Design review of a minibinder against Lachancea kluyveri adenylate cyclase

The site on the guanylate cyclase domain of Lachancea kluyveri adenylate cyclase posed a mixed chemical problem. A strand edge offered backbone groups in need of hydrogen bond partners, while the helices and loops beside it presented nonpolar side chains interspersed with polar ones. All structures and binding effects described here were computed, and none was measured in a laboratory.

Target sequence: AIVFTDIKNSTFLWELFPDAMRAAIKTHNDIMRRQLRIYGGYEVKTEGDAFMVAFPTPTSALVWCLSVQLKLLEAEWPEEITSIQDGCLITDNSGTKVYLGLSVRMGVHWGCPVPEIDLVTQRMDYLGPVVNKAARVS

Starting binder, 65 residues: NLERLLRELDEILAEMEEYAPGMSVVIERINIRPYAAEPYDEEKFEELKRRLIRSLRRIRRELAQ

The two are predicted to dock like this:
């Protein structure tokens, strides 16, 4: 199984808060790599904040993704990151944290053939809540 | 427990492979979105997607403890 990850709006965050992003990337990468060791993943390639990792089974890849998302939620983030809409704290009805910090997109792929990333990305953009998000940004 | 949940996940993923040539799951924060390009049986595949999402949510809760 192959997993691709990247940070949502990373170019924007780098431009606005370069020092905070440097710290946030370190936190992100430490979590990714520590959880890779726990769940038996292999770091194939990393370009800044974009990871390409491999797992022997799709089960291990999915569990890694869930574990990383939980650890990202529990992490400490610079105030600059938590002060923007994409990084601010959101809790559910019971007070449990559901959003905080960097938003990391993870695509897990397995089977034969593995879909090309362009087709998956186009589907996600097509199906995503673009209209609602654009209205909030403005 | 986690071991039982992981065995259940294995079974769901194995069954899904019988109904589609390639599989993807997109995860962002709490959102889980499974996809396949051309499922052989769309109704059965939609049932399996619901089971997969439910399974992953249970695993997430176990990991959070």
């Amino acid at each position: 199984a192959i997993v691709f990850t990247d940070i949502k709006n990373s170019t924007f965050l780098w431009e606005l808060f370069p020092d905070a992003m440097r710290a946030a990337i370190k936190t992100h990468n430490d979590i990714m790599r520590r959880q890779l060791r726990i769940y038996g993943g292999y770091e194939v390639k990393t370009e800044g904040d974009a990871f390409m990792v491999a797992f022997p089974t799709p089960t291990s890849a999915l569990v890694w993704c869930l574990s990383v998302q939980l650890k990202l939620l529990e992490a400490e983030w610079p105030e600059e990151i938590t002060s923007i809409q994409d990084g601010c704290l959101i809790t559910d009805n019971s007070g449990t944290k559901v959003y905080l910090g960097l938003s990391v997109r993870m695509g897990v792929h397995w089977g034969c053939p593995v879909p090309e990333i362009d087709l998956v990305t186009q589907r996600m953009d097509y199906l995503g809540p673009v209209v609602n998000k654009a209205a909030r940004v403005s | 427990n986690l071991e039982r949940l992981l065995r259940e996940l294995d079974e769901i993923l194995a069954e899904m492979e019988e109904y589609a040539p390639g599989m993807s799951v997109v995860i962002e924060r709490i959102n889980i979105r499974p996809y396949a390009a051309e499922p052989y049986d769309e109704e059965k595949f939609e049932e399996l997607k619901r089971r997969l999402i439910r399974s992953l949510r249970r695993i997430r809760r176990e990991l959070a403890q």

The binder's first strand paired with the target's backbone at Met106, Val108 and Trp110. Its first helix lay against target Thr59 and Leu62, and its second against target Leu66 and Leu70. Each variant added binder mutations to the working design, the best one up to that point, and was compared with it.

1. After serine 24 to threonine and isoleucine 30 to glycine, the modelled interface was plausibly as stable as before. On the first strand, Thr24 kept the hydrogen bond to target His109 and added packing against it, while Gly30 in the following loop nearly lost touch with target Val98. Gain and loss may have cancelled, and neither mutation was kept.

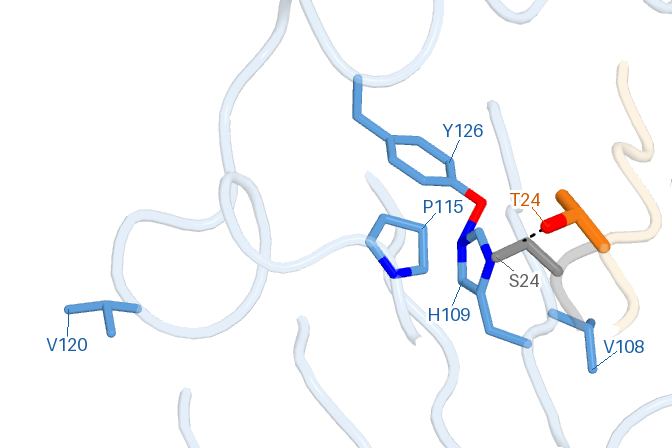
Serine 24 to threonine near target Val108 and His109, with the old side chain gray, the new one orange and target residues blue. In every panel, a dashed line is a polar contact in that particular model; the description keeps to bonds found in a majority of the models.

2. With leucine 9 to histidine, isoleucine 32 to threonine and arginine 33 to lysine, the binder was predicted to bind far less readily. It could not be placed reliably, so its new contacts were unknown. Leu9 in the first helix had rested on target Thr59, whereas the two second-strand residues had made little contact. Losing nonpolar side chains may have disturbed the interface or the fold. The starting design stayed.

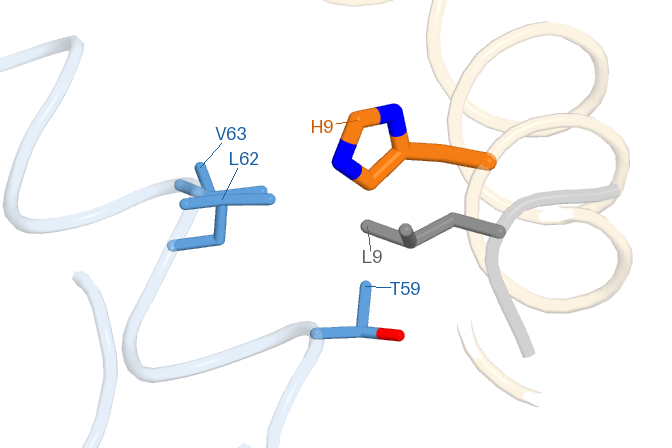
Leucine 9 to histidine near target Thr59, Leu62 and Val63.

3. For glycine 22 to alanine, arginine 29 to glycine and asparagine 31 to glycine, the prediction was probably no real difference in affinity. Ala22 reached target Arg123, and position 31 remained free. Gly29 held the backbone hydrogen bond to target Gln69 but gave up arginine's contacts with target Asp86, Tyr99, Gly101 and Ser103, suggesting that these were dispensable or offset elsewhere. The variant was set aside.

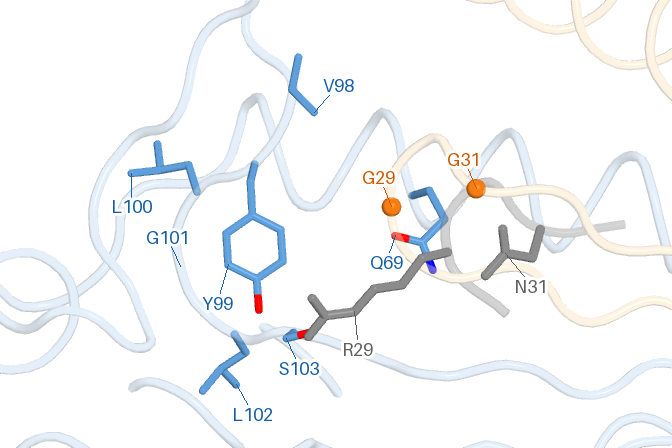
Arginine 29 to glycine and asparagine 31 to glycine near target Gln69, Tyr99 and Ser103.

4. As for methionine 23 to leucine, valine 25 to leucine and tyrosine 35 to asparagine, the binder was expected to bind about as well as before. Both leucines preserved the strand pairing and contact with target Trp110, so these positions apparently tolerated similar nonpolar side chains. Asn35 only grazed target Lys133. Nothing was carried forward.

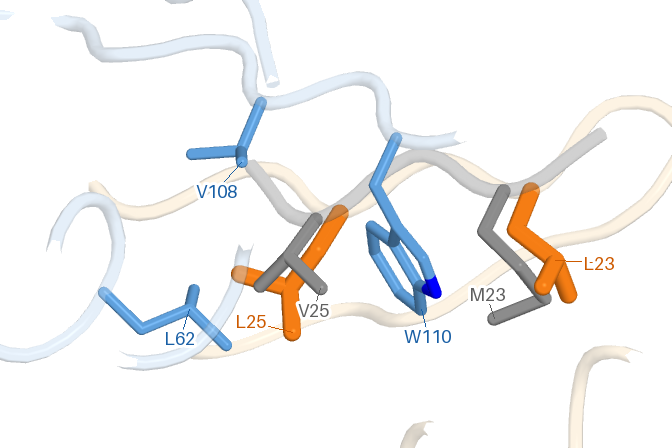
Valine 25 to leucine and methionine 23 to leucine near target Leu62, Val108 and Trp110.

5. With glycine 22 to alanine and glutamate 28 to histidine, predicted affinity increased slightly. Ala22 only brushed the target. His28, like the glutamate, hydrogen bonded to target Ser103 and lay against Arg105, while binder Ile27 gained contact with target Cys65. These small differences did not clearly explain the gain. This became the working design.

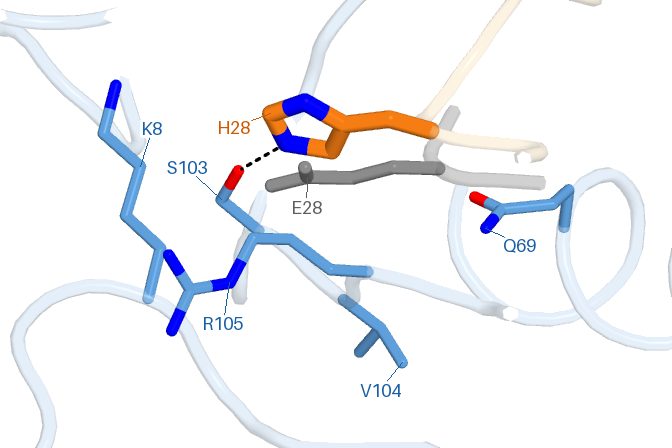
Glutamate 28 to histidine near target Ser103 and Arg105.

6. After alanine 22 to isoleucine, methionine 23 to histidine and leucine 63 to glutamine, the modelled interface was plausibly less stable. Ile22 reached target Val130, and His23 stayed on target Trp110. In the second helix, Gln63 gained a hydrogen bond to target Tyr39 but left Leu66. More polar side chains may have covered these nonpolar surfaces poorly, and the variant was dropped.

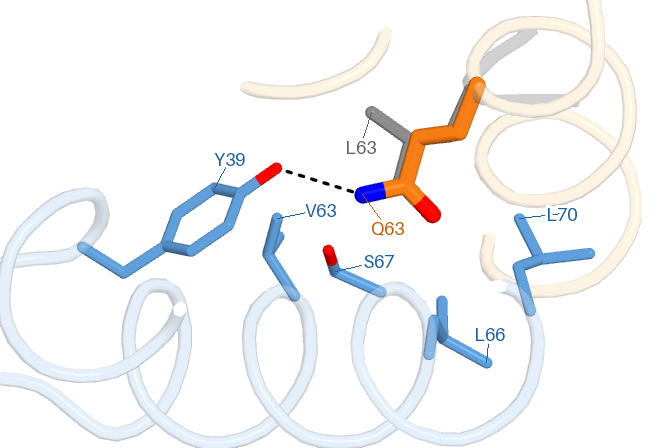
Leucine 63 to glutamine near target Tyr39, Leu66, Ser67 and Leu70.

7. Given methionine 23 to phenylalanine and histidine 28 to glutamate, the binder was predicted to bind slightly less readily. Both positions kept their partners, but binder Ser24 lost its hydrogen bond to target His109, and binder Ile27 left target Cys65. A small shift of the strand was a possible cause. The working design stood.

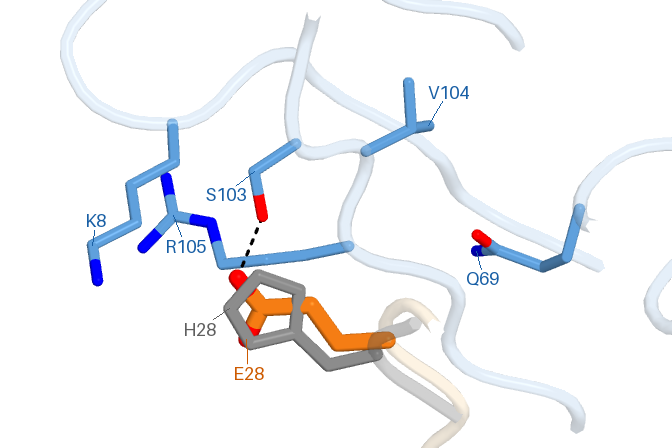
Histidine 28 to glutamate near target Lys8, Ser103 and Arg105.

8. The computed verdict on leucine 13 to tyrosine and histidine 28 to glutamate was a probable loss in affinity. Leu13 in the first helix had nestled among target Pro58, Thr59, Leu62 and Trp110, whereas tyrosine retained only Pro58 and Trp110. Glu28 kept histidine's partners. The larger ring may have fitted poorly, although it was not tested alone. Neither mutation was kept.

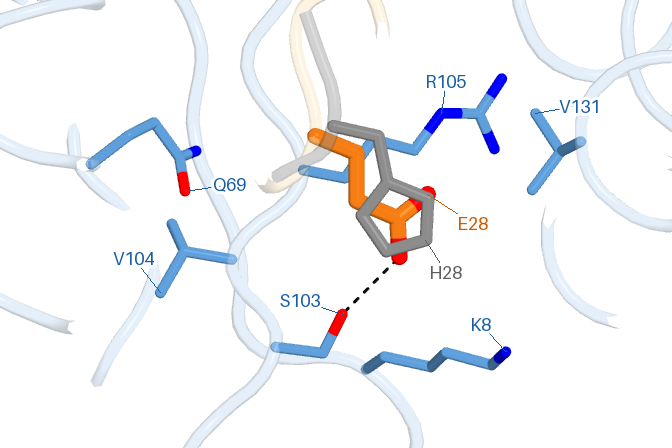
Histidine 28 to glutamate near target Ser103, Arg105 and Val131.

9. As for aspartate 10 to phenylalanine, tyrosine 35 to tryptophan and alanine 64 to phenylalanine, predicted binding ended up worse. Trp35 gained contact with target Lys133, Ala134 and Val137, and Phe64 with target Thr96, but Phe10 could not make aspartate's hydrogen bond to target Thr59. The added aromatic surface perhaps failed to repay that loss and others around binder Arg29. The variant was discarded.

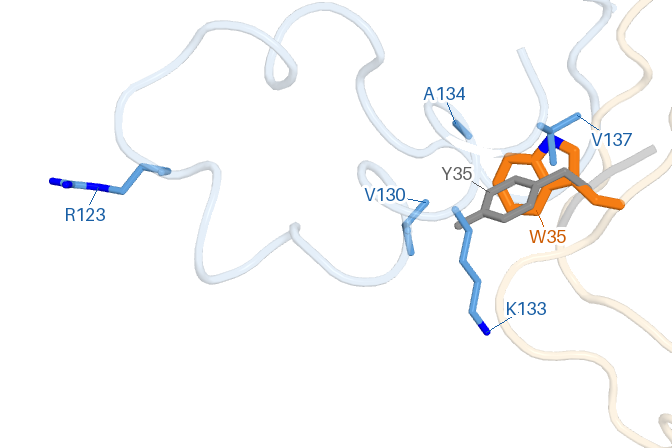
Tyrosine 35 to tryptophan near target Lys133, Ala134 and Val137.

10. With serine 24 to threonine, arginine 29 to glycine and isoleucine 30 to proline, predicted affinity increased. Thr24 added packing against target His109, and Gly29 kept only the backbone bond to target Gln69. Target Tyr99, formerly against the arginine, now met binder His28 and Pro30 and hydrogen bonded to binder Asn31. Thr24 and Gly29 had each appeared in neutral variants, so the gain may have involved a loop shape favored by glycine and proline together. All three mutations entered the working design.

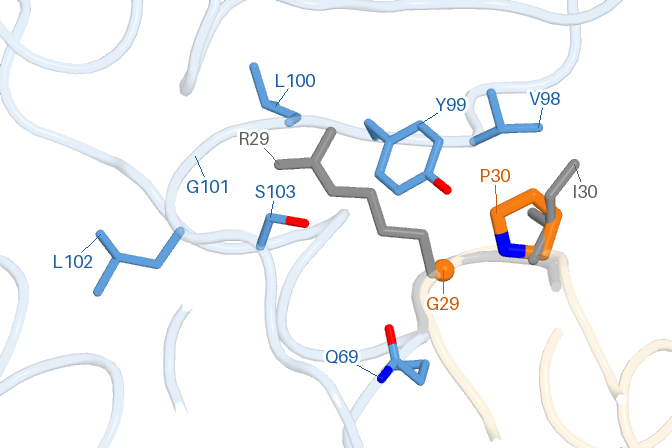
Arginine 29 to glycine and isoleucine 30 to proline near target Gln69, Val98 and Tyr99.

11. After glycine 29 to threonine, proline 30 to methionine and leucine 56 to asparagine, the modelled interface was plausibly far less stable. Thr29 touched target Tyr99, but binder residues 28, 30 and 31 lost their hold on it. In the second helix, polar Asn56 stayed against target Leu66 but left Leu62. Either the altered loop or the poorer nonpolar cover could have been responsible. None was retained.

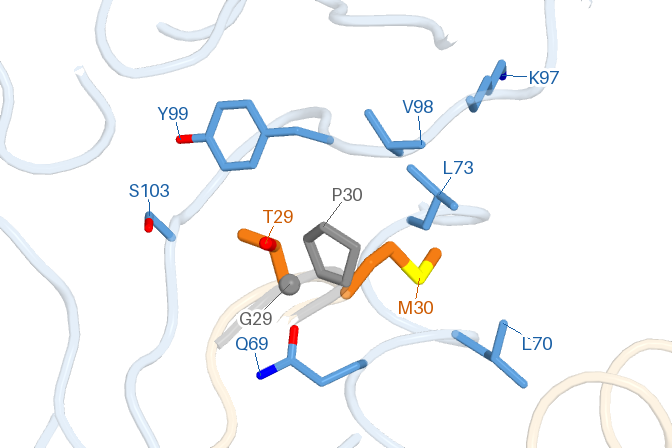
Glycine 29 to threonine and proline 30 to methionine near target Gln69, Val98 and Tyr99.

12. Carrying glutamate 11 to arginine, arginine 33 to lysine and tyrosine 40 to lysine, the binder was predicted to bind slightly more readily. These positions, in the first helix, second strand and a loop, had no lasting contact with the target before or after, so contacts did not explain the result. This became the working design.

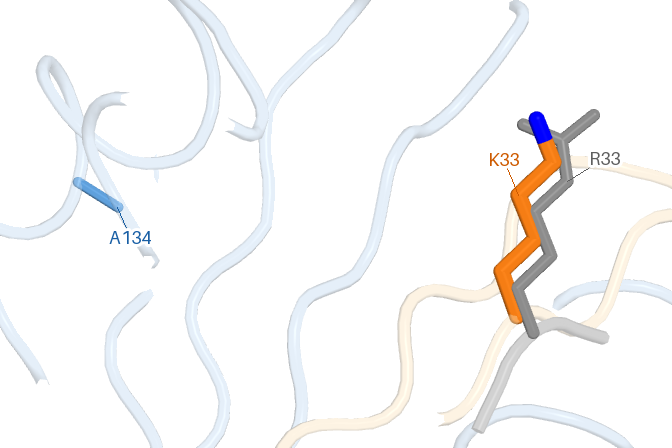
Arginine 33 to lysine near target Ala134.

13. For methionine 23 to glutamine and proline 30 to valine, the prediction was probably a large loss in affinity. Gln23 preserved the backbone pairing but set a polar amide against target Trp110. Val30 touched target Val98 but no longer Tyr99. Both that polarity and the loss of proline's rigidity may have mattered. The variant was dropped.

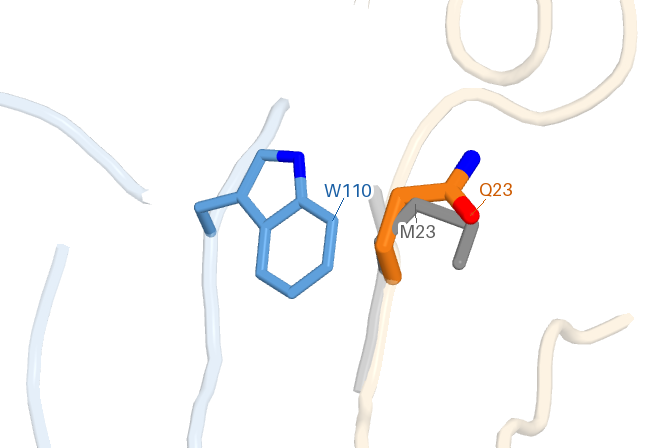
Methionine 23 to glutamine beside target Trp110.

14. As for arginine 11 to glutamate, alanine 22 to glycine and threonine 24 to serine, the binder was expected to bind about as well as before. Position 11 stayed clear of the target, Gly22 gained a backbone hydrogen bond with target Cys112, and Ser24 kept its bond to target His109 without threonine's packing. These reversions seemed either minor or mutually offsetting, and were not adopted.

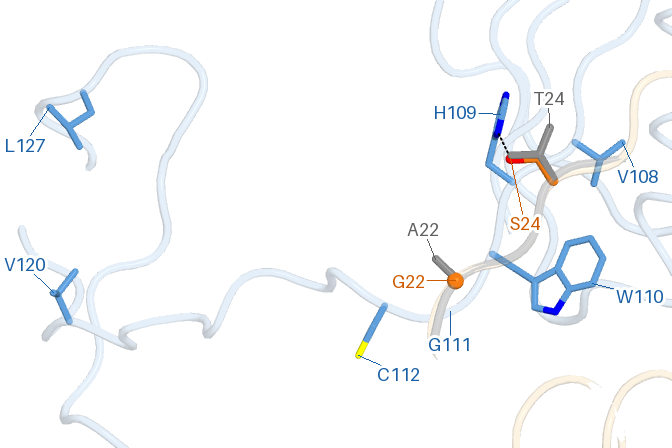
Alanine 22 to glycine and threonine 24 to serine near target His109, Trp110 and Cys112.

15. With aspartate 10 to arginine, isoleucine 27 to tyrosine and histidine 28 to leucine, predicted affinity decreased sharply. Arg10 lost the hydrogen bond to target Thr59, and Leu28 the one to target Ser103. Tyr27 made new contacts, including target Leu62, Cys65 and Leu66, but the adjoining binder loop lost its bonds to target Gln69 and Tyr99. The extra bulk may have displaced that loop. The working design was unchanged.

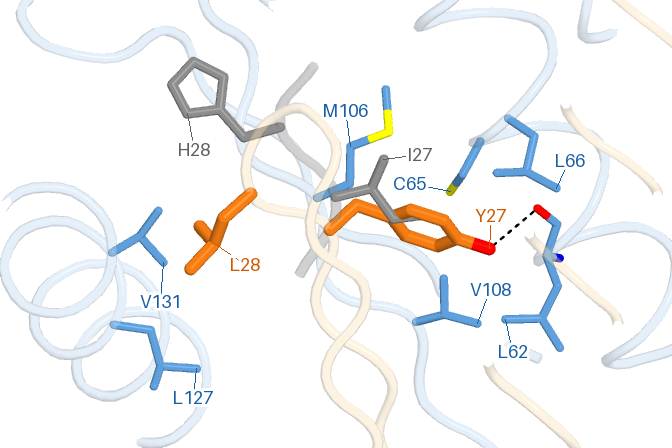
Isoleucine 27 to tyrosine and histidine 28 to leucine near target Leu62, Cys65, Met106 and Leu127.

The best design overall was variant 12, which combined its own mutations with those of variants 5 and 10 and was predicted to bind far better than the start.

Final sequence: NLERLLRELDRILAEMEEYAPAMTVVIHGPNIKPYAAEPKDEEKFEELKRRLIRSLRRIRRELAQ

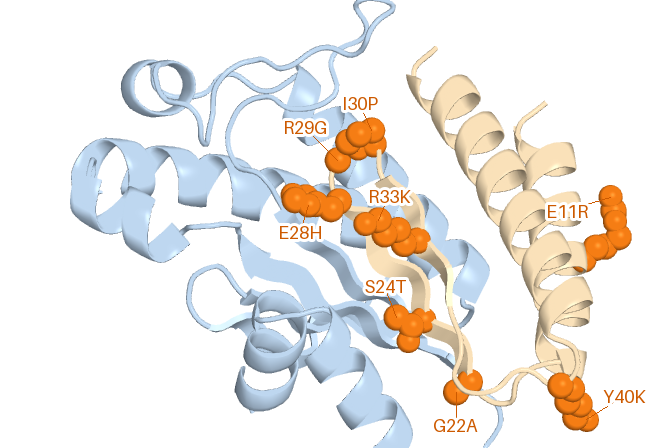
The final complex, with the target pale blue, the binder pale orange and side chains that differ from the start as orange spheres.

The predictions favored a binder strand paired with the target through residues 23, 25 and 27, with aliphatic side chains such as Met23 and Val25 against target Trp110 and Ile27 against target Met106. Binder Leu13, Leu56, Ile59 and Leu63 supplied nonpolar cover around target Leu62 and Leu66. Polar residues suited places with a hydrogen bond partner: binder Asp10 with target Thr59, serine or threonine 24 with target His109, and binder His28 with target Ser103. The favored binder loop, Gly29 and Pro30 followed by Asn31, engaged target Gln69, Val98 and Tyr99.

Because mutations always came in groups, the warnings for single positions remained inferences. The predictions disfavored variants with polar replacements at binder positions 9, 23, 56 or 63, tyrosine at 13 or 27, or loss of Asp10 or Pro30. They favored preserving the existing fit and hydrogen bonds over adding bulk to reach more of the target.